# Side-chain swaps in a minibinder against the SGT1 CS domain

The starting design was a helical minibinder of 69 residues, modelled with its second and third helices across the strands of the CS domain of human protein SGT1 homolog.

Target sequence: QSKIKYDWYQTESQVVITLMIKNVQKNDVNVEFSEKELSALVKLPSGEDYNLKLELLHPIIPEQSTFKVLSTKIEIKLKKPEAVRWEKLE

Starting binder: GIAREIRELVRAFFGSAAARDRRAMERLLQRIRDAIDRVSDPRALATLEGLYEQVLDPYLERFLDADNQ

A model of the two together, with the target as the first chain:
Amino acid sequence: QSKIKYDWYQTESQVVITLMIKNVQKNDVNVEFSEKELSALVKLPSGEDYNLKLELLHPIIPEQSTFKVLSTKIEIKLKKPEAVRWEKLE
Amino acid sequence: GIAREIRELVRAFFGSAAARDRRAMERLLQRIRDAIDRVSDPRALATLEGLYEQVLDPYLERFLDADNQ
């Protein structure tokens, strides 16, 4: 699990997190959003599980937050309720 | 300001992609993230986000550790 990294950046409206995991199928990804928590569970092609849980620095709007599974990455977009700058992710 | 920084990032993108230098691409990704953090103009933001993806995708294809699979 230490080999899987993520990056993030933000805009006024969103926090964008990229999980650097290749070749994962959408059916093997479970992402759950809550106001102060992001939970991602990914079944890797190797058969191992990757689990990311973040206690978020600021609240998000869970029902407007999304994720996409792409060939090179998993992209997670957290919707900000206010244009508050996050100094760190959690 | 931002217009000049975007032009500099575009030039750096063409150079780093050709060089195939992992650390140069990582530095470029960081510069783009830092620029996104400072921008409020929607057109500049869209350009920077597009550039970020254009650098990130080849970086992941070339340098992502096979052990992540």

The binder's Arg33, Ile36, Glu49 and Tyr52 gathered around target Tyr9, while its Leu60 and Leu64 covered target Met20. Its Arg33, Asp37 and Asp57 formed salt bridges with target Asp7, Arg85 and Lys73, respectively.

Every structure and effect on binding described here was computed, not measured. Each design was made from, and compared with, the best so far, called the reference. Residues belong to the binder unless marked as the target's.

## Aspartate 37 to glycine, glutamate 53 to asparagine, glutamate 61 to aspartate, leucine 64 to isoleucine

Asp37 had paired with target Arg85, Glu53 lay near target Glu75, and Glu61 and Leu64 both met target Lys22. Predicted binding was far weaker than the reference's. No reliable pose emerged, so contacts could not single out a cause.

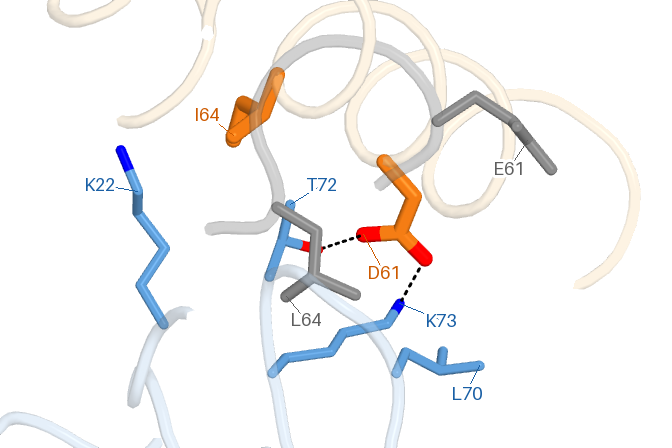
Glutamate 61 to aspartate and leucine 64 to isoleucine, old side chains gray and new ones orange, with target Lys22, Thr72 and Lys73 in blue. These views use one predicted model apiece and draw its polar contacts as dashes; the text goes by what most predictions agree on, which may be fewer bonds.

## Serine 40 to tyrosine, asparagine 68 to tyrosine

These loop residues had only grazed the target, Ser40 at its Glu12 and Asn68 around its Lys3 and Ile4. In silico, affinity declined. Both tyrosines packed against those neighbours, and Tyr68 hydrogen-bonded to the target backbone. However, Arg33 stopped packing against target Tyr9, which may have outweighed the peripheral gains.

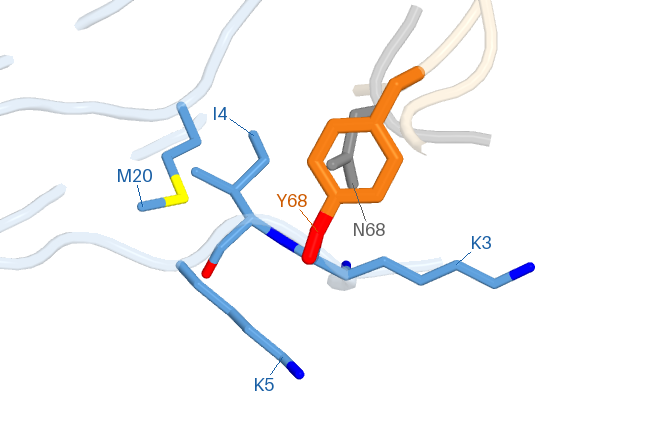
Asparagine 68 to tyrosine, with target Lys3 and Ile4.

## Isoleucine 36 to leucine, tyrosine 52 to aspartate, leucine 60 to phenylalanine, leucine 64 to isoleucine

Ile36 and Tyr52 had rested on target Tyr9, and both leucines on target Met20. Introducing these swaps sharply lowered predicted affinity. The binder had no dependable placement. Trading an aromatic ring for a charge beside target Tyr9 was plausibly costly, though that swap was not isolated.

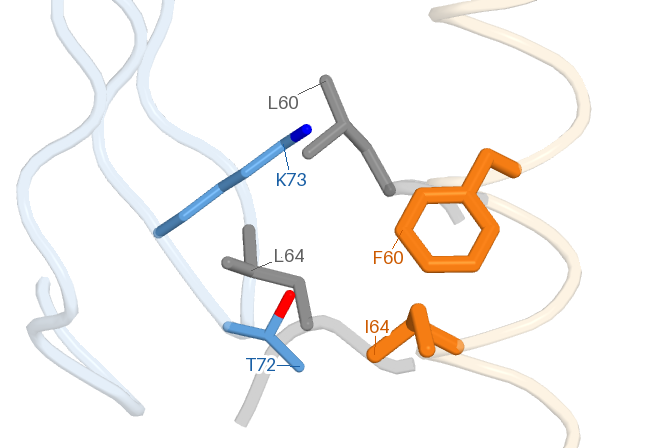
Leucine 60 to phenylalanine and leucine 64 to isoleucine, with target Thr72 and Lys73.

## Leucine 60 to valine, leucine 64 to isoleucine

Leu60, on helix 3, had nestled among target Met20, Thr72 and Lys73, with Leu64 against target Met20 and Lys22. The variant showed much poorer modelled binding. Its pose was uncertain, but valine, one carbon smaller, may have underfilled the site.

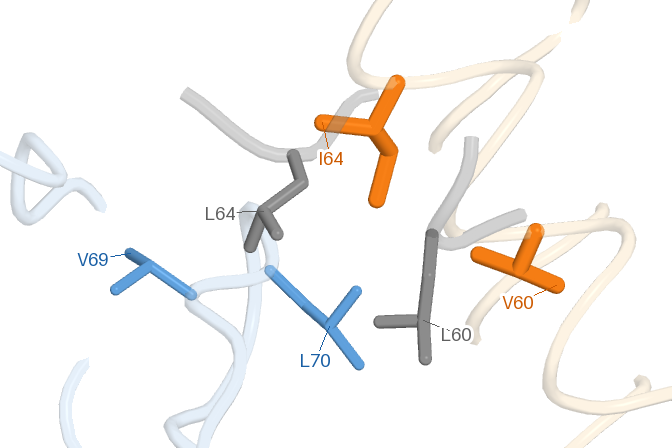
Leucine 60 to valine and leucine 64 to isoleucine, with target Val69 and Leu70.

## Glutamate 49 to phenylalanine, glutamine 69 to tyrosine

Glu49 had hydrogen-bonded to target Tyr9, and the terminal Gln69 to target Asn23 and Ser46. Relative to the reference, predicted binding deteriorated greatly. No clear docking remained. Phenylalanine cannot make glutamate's hydrogen bond, which perhaps contributed.

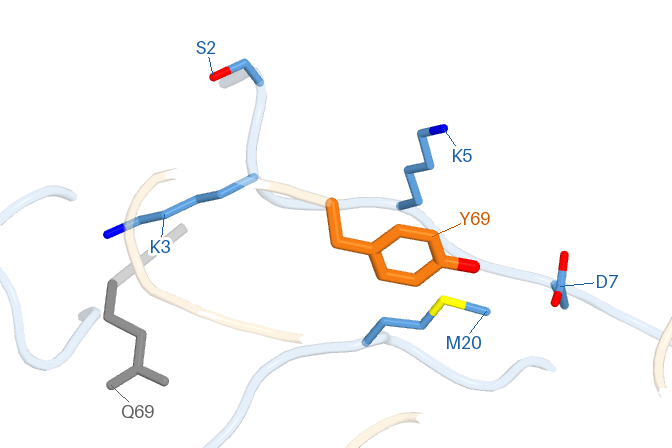
Glutamine 69 to tyrosine, with target Lys3, Lys5 and Met20.

## Arginine 33 to histidine, glutamine 69 to leucine

Arg33 had bridged to target Asp7, while Gln69 lay against target Lys22. Computed binding was probably weaker than the reference's. His33 still touched target Tyr9 but offered target Asp7 only a hydrogen bond, and Leu69 found no lasting partner. The shorter, mostly neutral histidine may have been a poor substitute for a full charge.

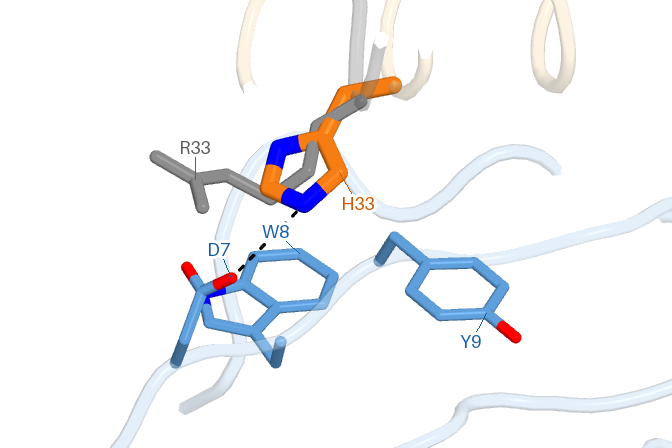
Arginine 33 to histidine, with target Asp7, Trp8 and Tyr9.

## Glutamate 49 to glutamine, leucine 60 to isoleucine

Glu49 had engaged target Tyr9, and Leu60 the patch around target Met20. In silico, affinity improved, and this design became the reference. Gln49 kept the hydrogen bond, while Ile60 packed against target Met20, Lys22, Thr72 and Lys73. Tyr59 and Asn68 also reached target Met20, and Asp57 gained a hydrogen bond to target Thr72. A snugger fit around isoleucine seemed likely, although the swaps came together.

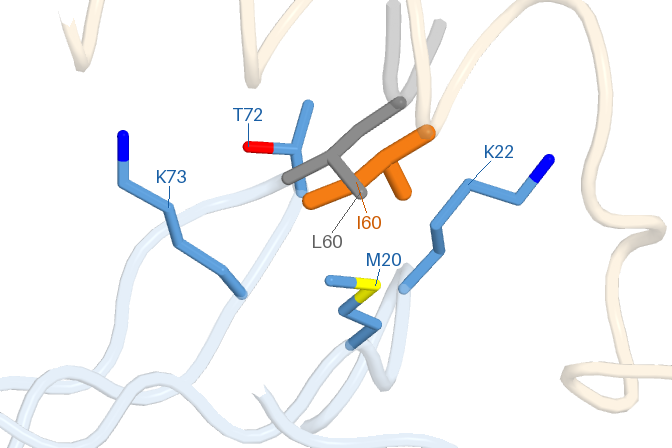
Leucine 60 to isoleucine, with target Met20, Lys22, Thr72 and Lys73.

## Aspartate 57 to leucine, isoleucine 60 to histidine

Asp57 had held target Thr72 and Lys73 through polar contacts, with Ile60 packed alongside. These swaps lowered expected affinity steeply. The binder shifted: Leu57 merely brushed target Thr72, His60 lay on target Lys5 and Met20, and Arg33 lost target Asp7. Putting a hydrocarbon at the charged site and a polar ring at the hydrophobic one probably mismatched both.

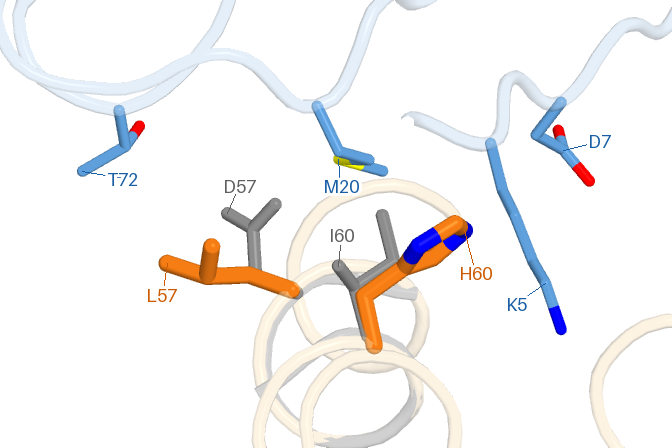
Aspartate 57 to leucine and isoleucine 60 to histidine, with target Lys5, Met20 and Thr72.

## Aspartate 57 to glutamate, asparagine 68 to tyrosine

Asp57 had paired with target Lys73, and Asn68 leaned on target Ile4 and Met20. The variant showed far poorer predicted binding. It had no trustworthy pose. Glutamate kept the charge but may have been too long, and Tyr68 had already appeared in one weaker design.

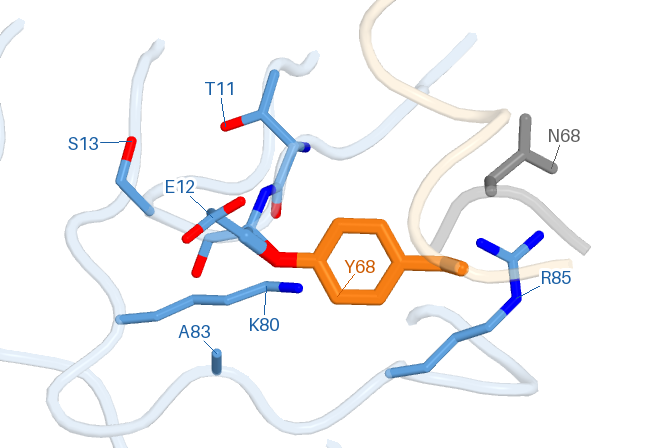
Asparagine 68 to tyrosine, with target Glu12, Lys80 and Arg85.

## Leucine 45 to tyrosine, leucine 64 to tyrosine, alanine 66 to aspartate, glutamine 69 to threonine

Leu45 had touched target Thr11, Leu64 target Met20 and Gln69 target Ser2, while Ala66 skimmed target Lys22. Against the reference, modelled binding deteriorated severely. The complex was poorly defined, so crowding by the two larger rings remained only a guess.

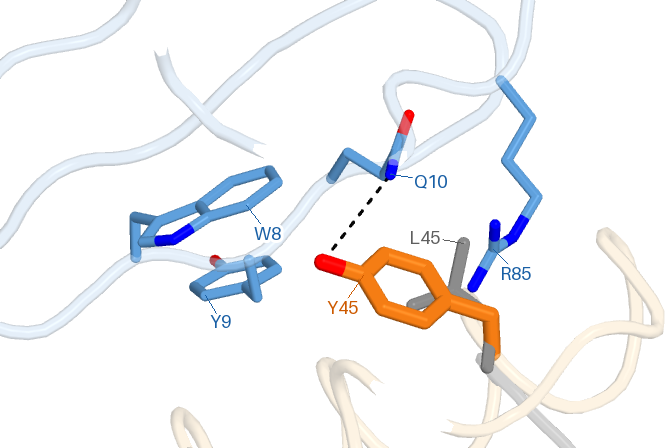
Leucine 45 to tyrosine, with target Trp8, Tyr9 and Gln10.

## Arginine 22 to methionine, glutamine 49 to asparagine

Arg22 had sat near the like-charged target Lys5, and Gln49 hydrogen-bonded to target Tyr9. Predicted binding was much weaker than the reference's. No convincing arrangement emerged. Asparagine may have been too short for a bond that both glutamate and glutamine made, though Met22 could also have been responsible.

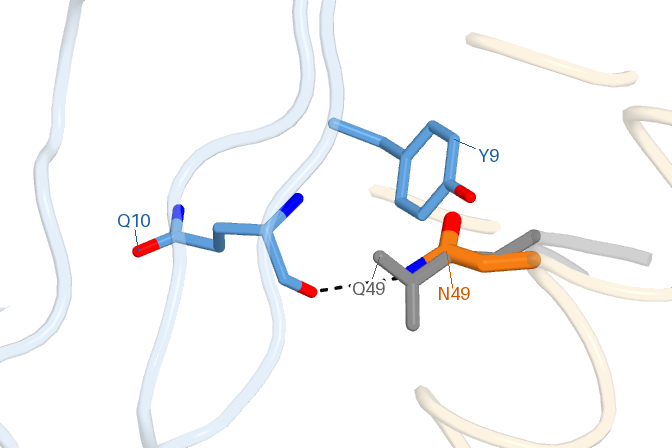
Glutamine 49 to asparagine, with target Tyr9 and Gln10.

## Glutamine 49 to glutamate, leucine 64 to isoleucine

Gln49 had contacted target Tyr9, and Leu64 target Met20 and Lys22. Computed affinity improved, making this the reference, with Ile60 retained. The restored Glu49 held target Tyr9 and Ile64 stayed on target Met20. New salt bridges joined Glu53 to target Lys73, and Glu61 and Asp65 to target Lys22, perhaps explaining the gain. Since Ile64 was acceptable here, Val60 looked like the liability in their earlier pairing.

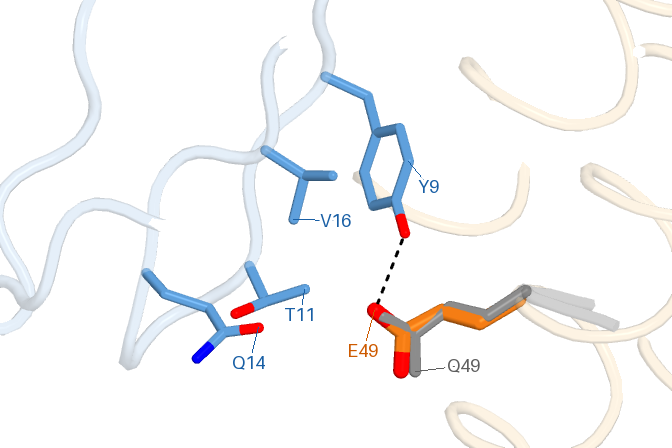
Glutamine 49 to glutamate, with target Tyr9, Thr11 and Val16.

## Aspartate 37 to glycine, leucine 56 to isoleucine

Asp37 had bridged to target Arg85, and Leu56 rested on target Thr18. Introducing the pair left predicted affinity about the same, and the reference stood. Gly37 met target Arg85 through a backbone hydrogen bond, while Ile56 touched target Lys73. The lost salt bridge appeared dispensable, or else was compensated.

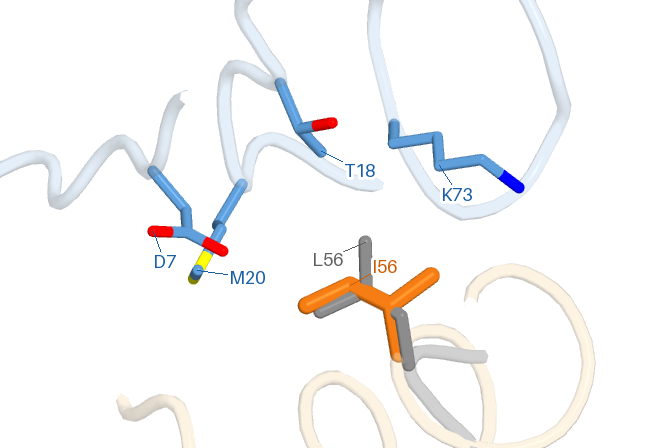
Leucine 56 to isoleucine, with target Thr18, Met20 and Lys73.

## Aspartate 21 to serine, glutamate 53 to asparagine, leucine 56 to isoleucine, glutamate 61 to leucine

Asp21 had lacked a steady partner, and Glu53 paired with target Lys73 close to target Glu75. Leu56 touched target Thr18, and Glu61 target Lys22. The variant showed better modelled binding, and all four swaps were kept. Asn53 hydrogen-bonded to target Lys73, Ile56 remained on target Thr18, Leu61 packed against target Thr72, and Ser21 stayed free. Relief of repulsion from target Glu75 and added hydrophobic contact may both have helped.

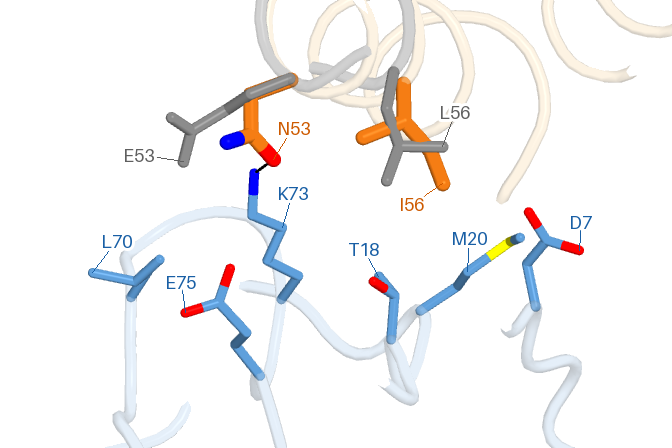
Glutamate 53 to asparagine and leucine 56 to isoleucine, with target Thr18, Lys73 and Glu75.

## Isoleucine 36 to proline, asparagine 68 to valine

Ile36 had pressed on target Tyr9, and Asn68 on target Ile4. Relative to the reference, predicted binding deteriorated drastically. The binder could not be placed reliably. Proline lacks the backbone amide hydrogen a helix uses, so it probably disturbed helix 2, although valine's share was unknown.

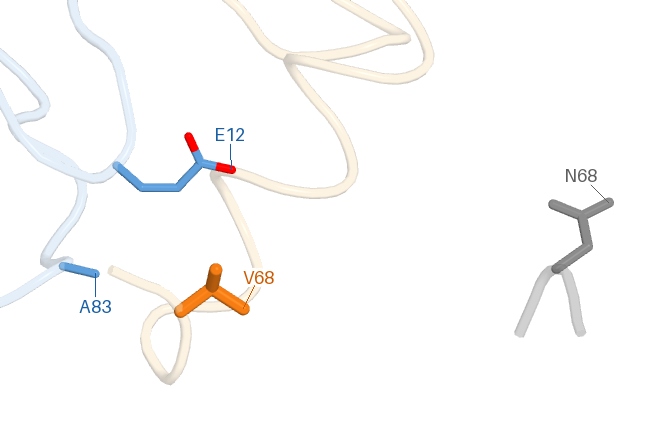
Asparagine 68 to valine, with target Glu12 and Ala83.

## The overall best and what this target wants

The best design carried Ser21, Asn53, Ile56, Ile60, Leu61 and Ile64. It was predicted to bind far better than the start, with a confidently modelled interface.

Final binder: GIAREIRELVRAFFGSAAARSRRAMERLLQRIRDAIDRVSDPRALATLEGLYNQVIDPYILRFIDADNQ

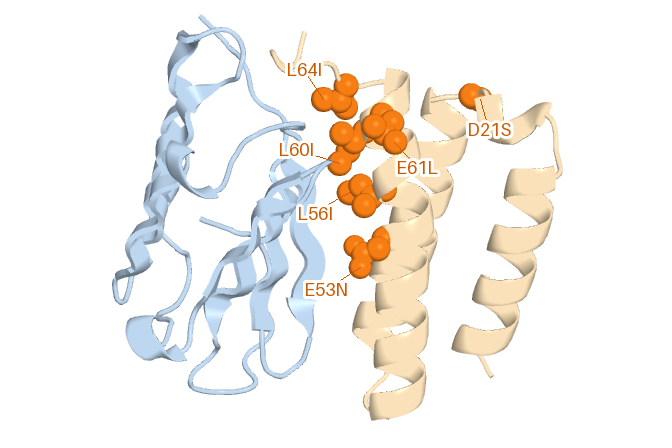
The whole final complex, target pale blue and binder pale orange, with side chains that differ from the start as orange spheres.

The predictions favored two packed patches. Around target Tyr9, these models kept hydrophobic Ile36, aromatic Tyr52 and a hydrogen-bonding glutamate or glutamine at 49, flanked by Arg33 paired with target Asp7 and Leu45 on target Thr11. Across target Thr18, Met20 and Thr72, they favored medium-sized aliphatic side chains at 56, 60, 61 and 64, supported by Tyr59. Target Lys73 was best served by a short acid at 57 and a neutral amide at 53.

The predictions disfavored designs with proline in helix 2, aspartate at 52, a shortened or aromatic residue at 49, replacements for Asp57, valine or a ring at 60, or tyrosines in the tail. Because every swap came with others, these preferences remained inferences from combinations.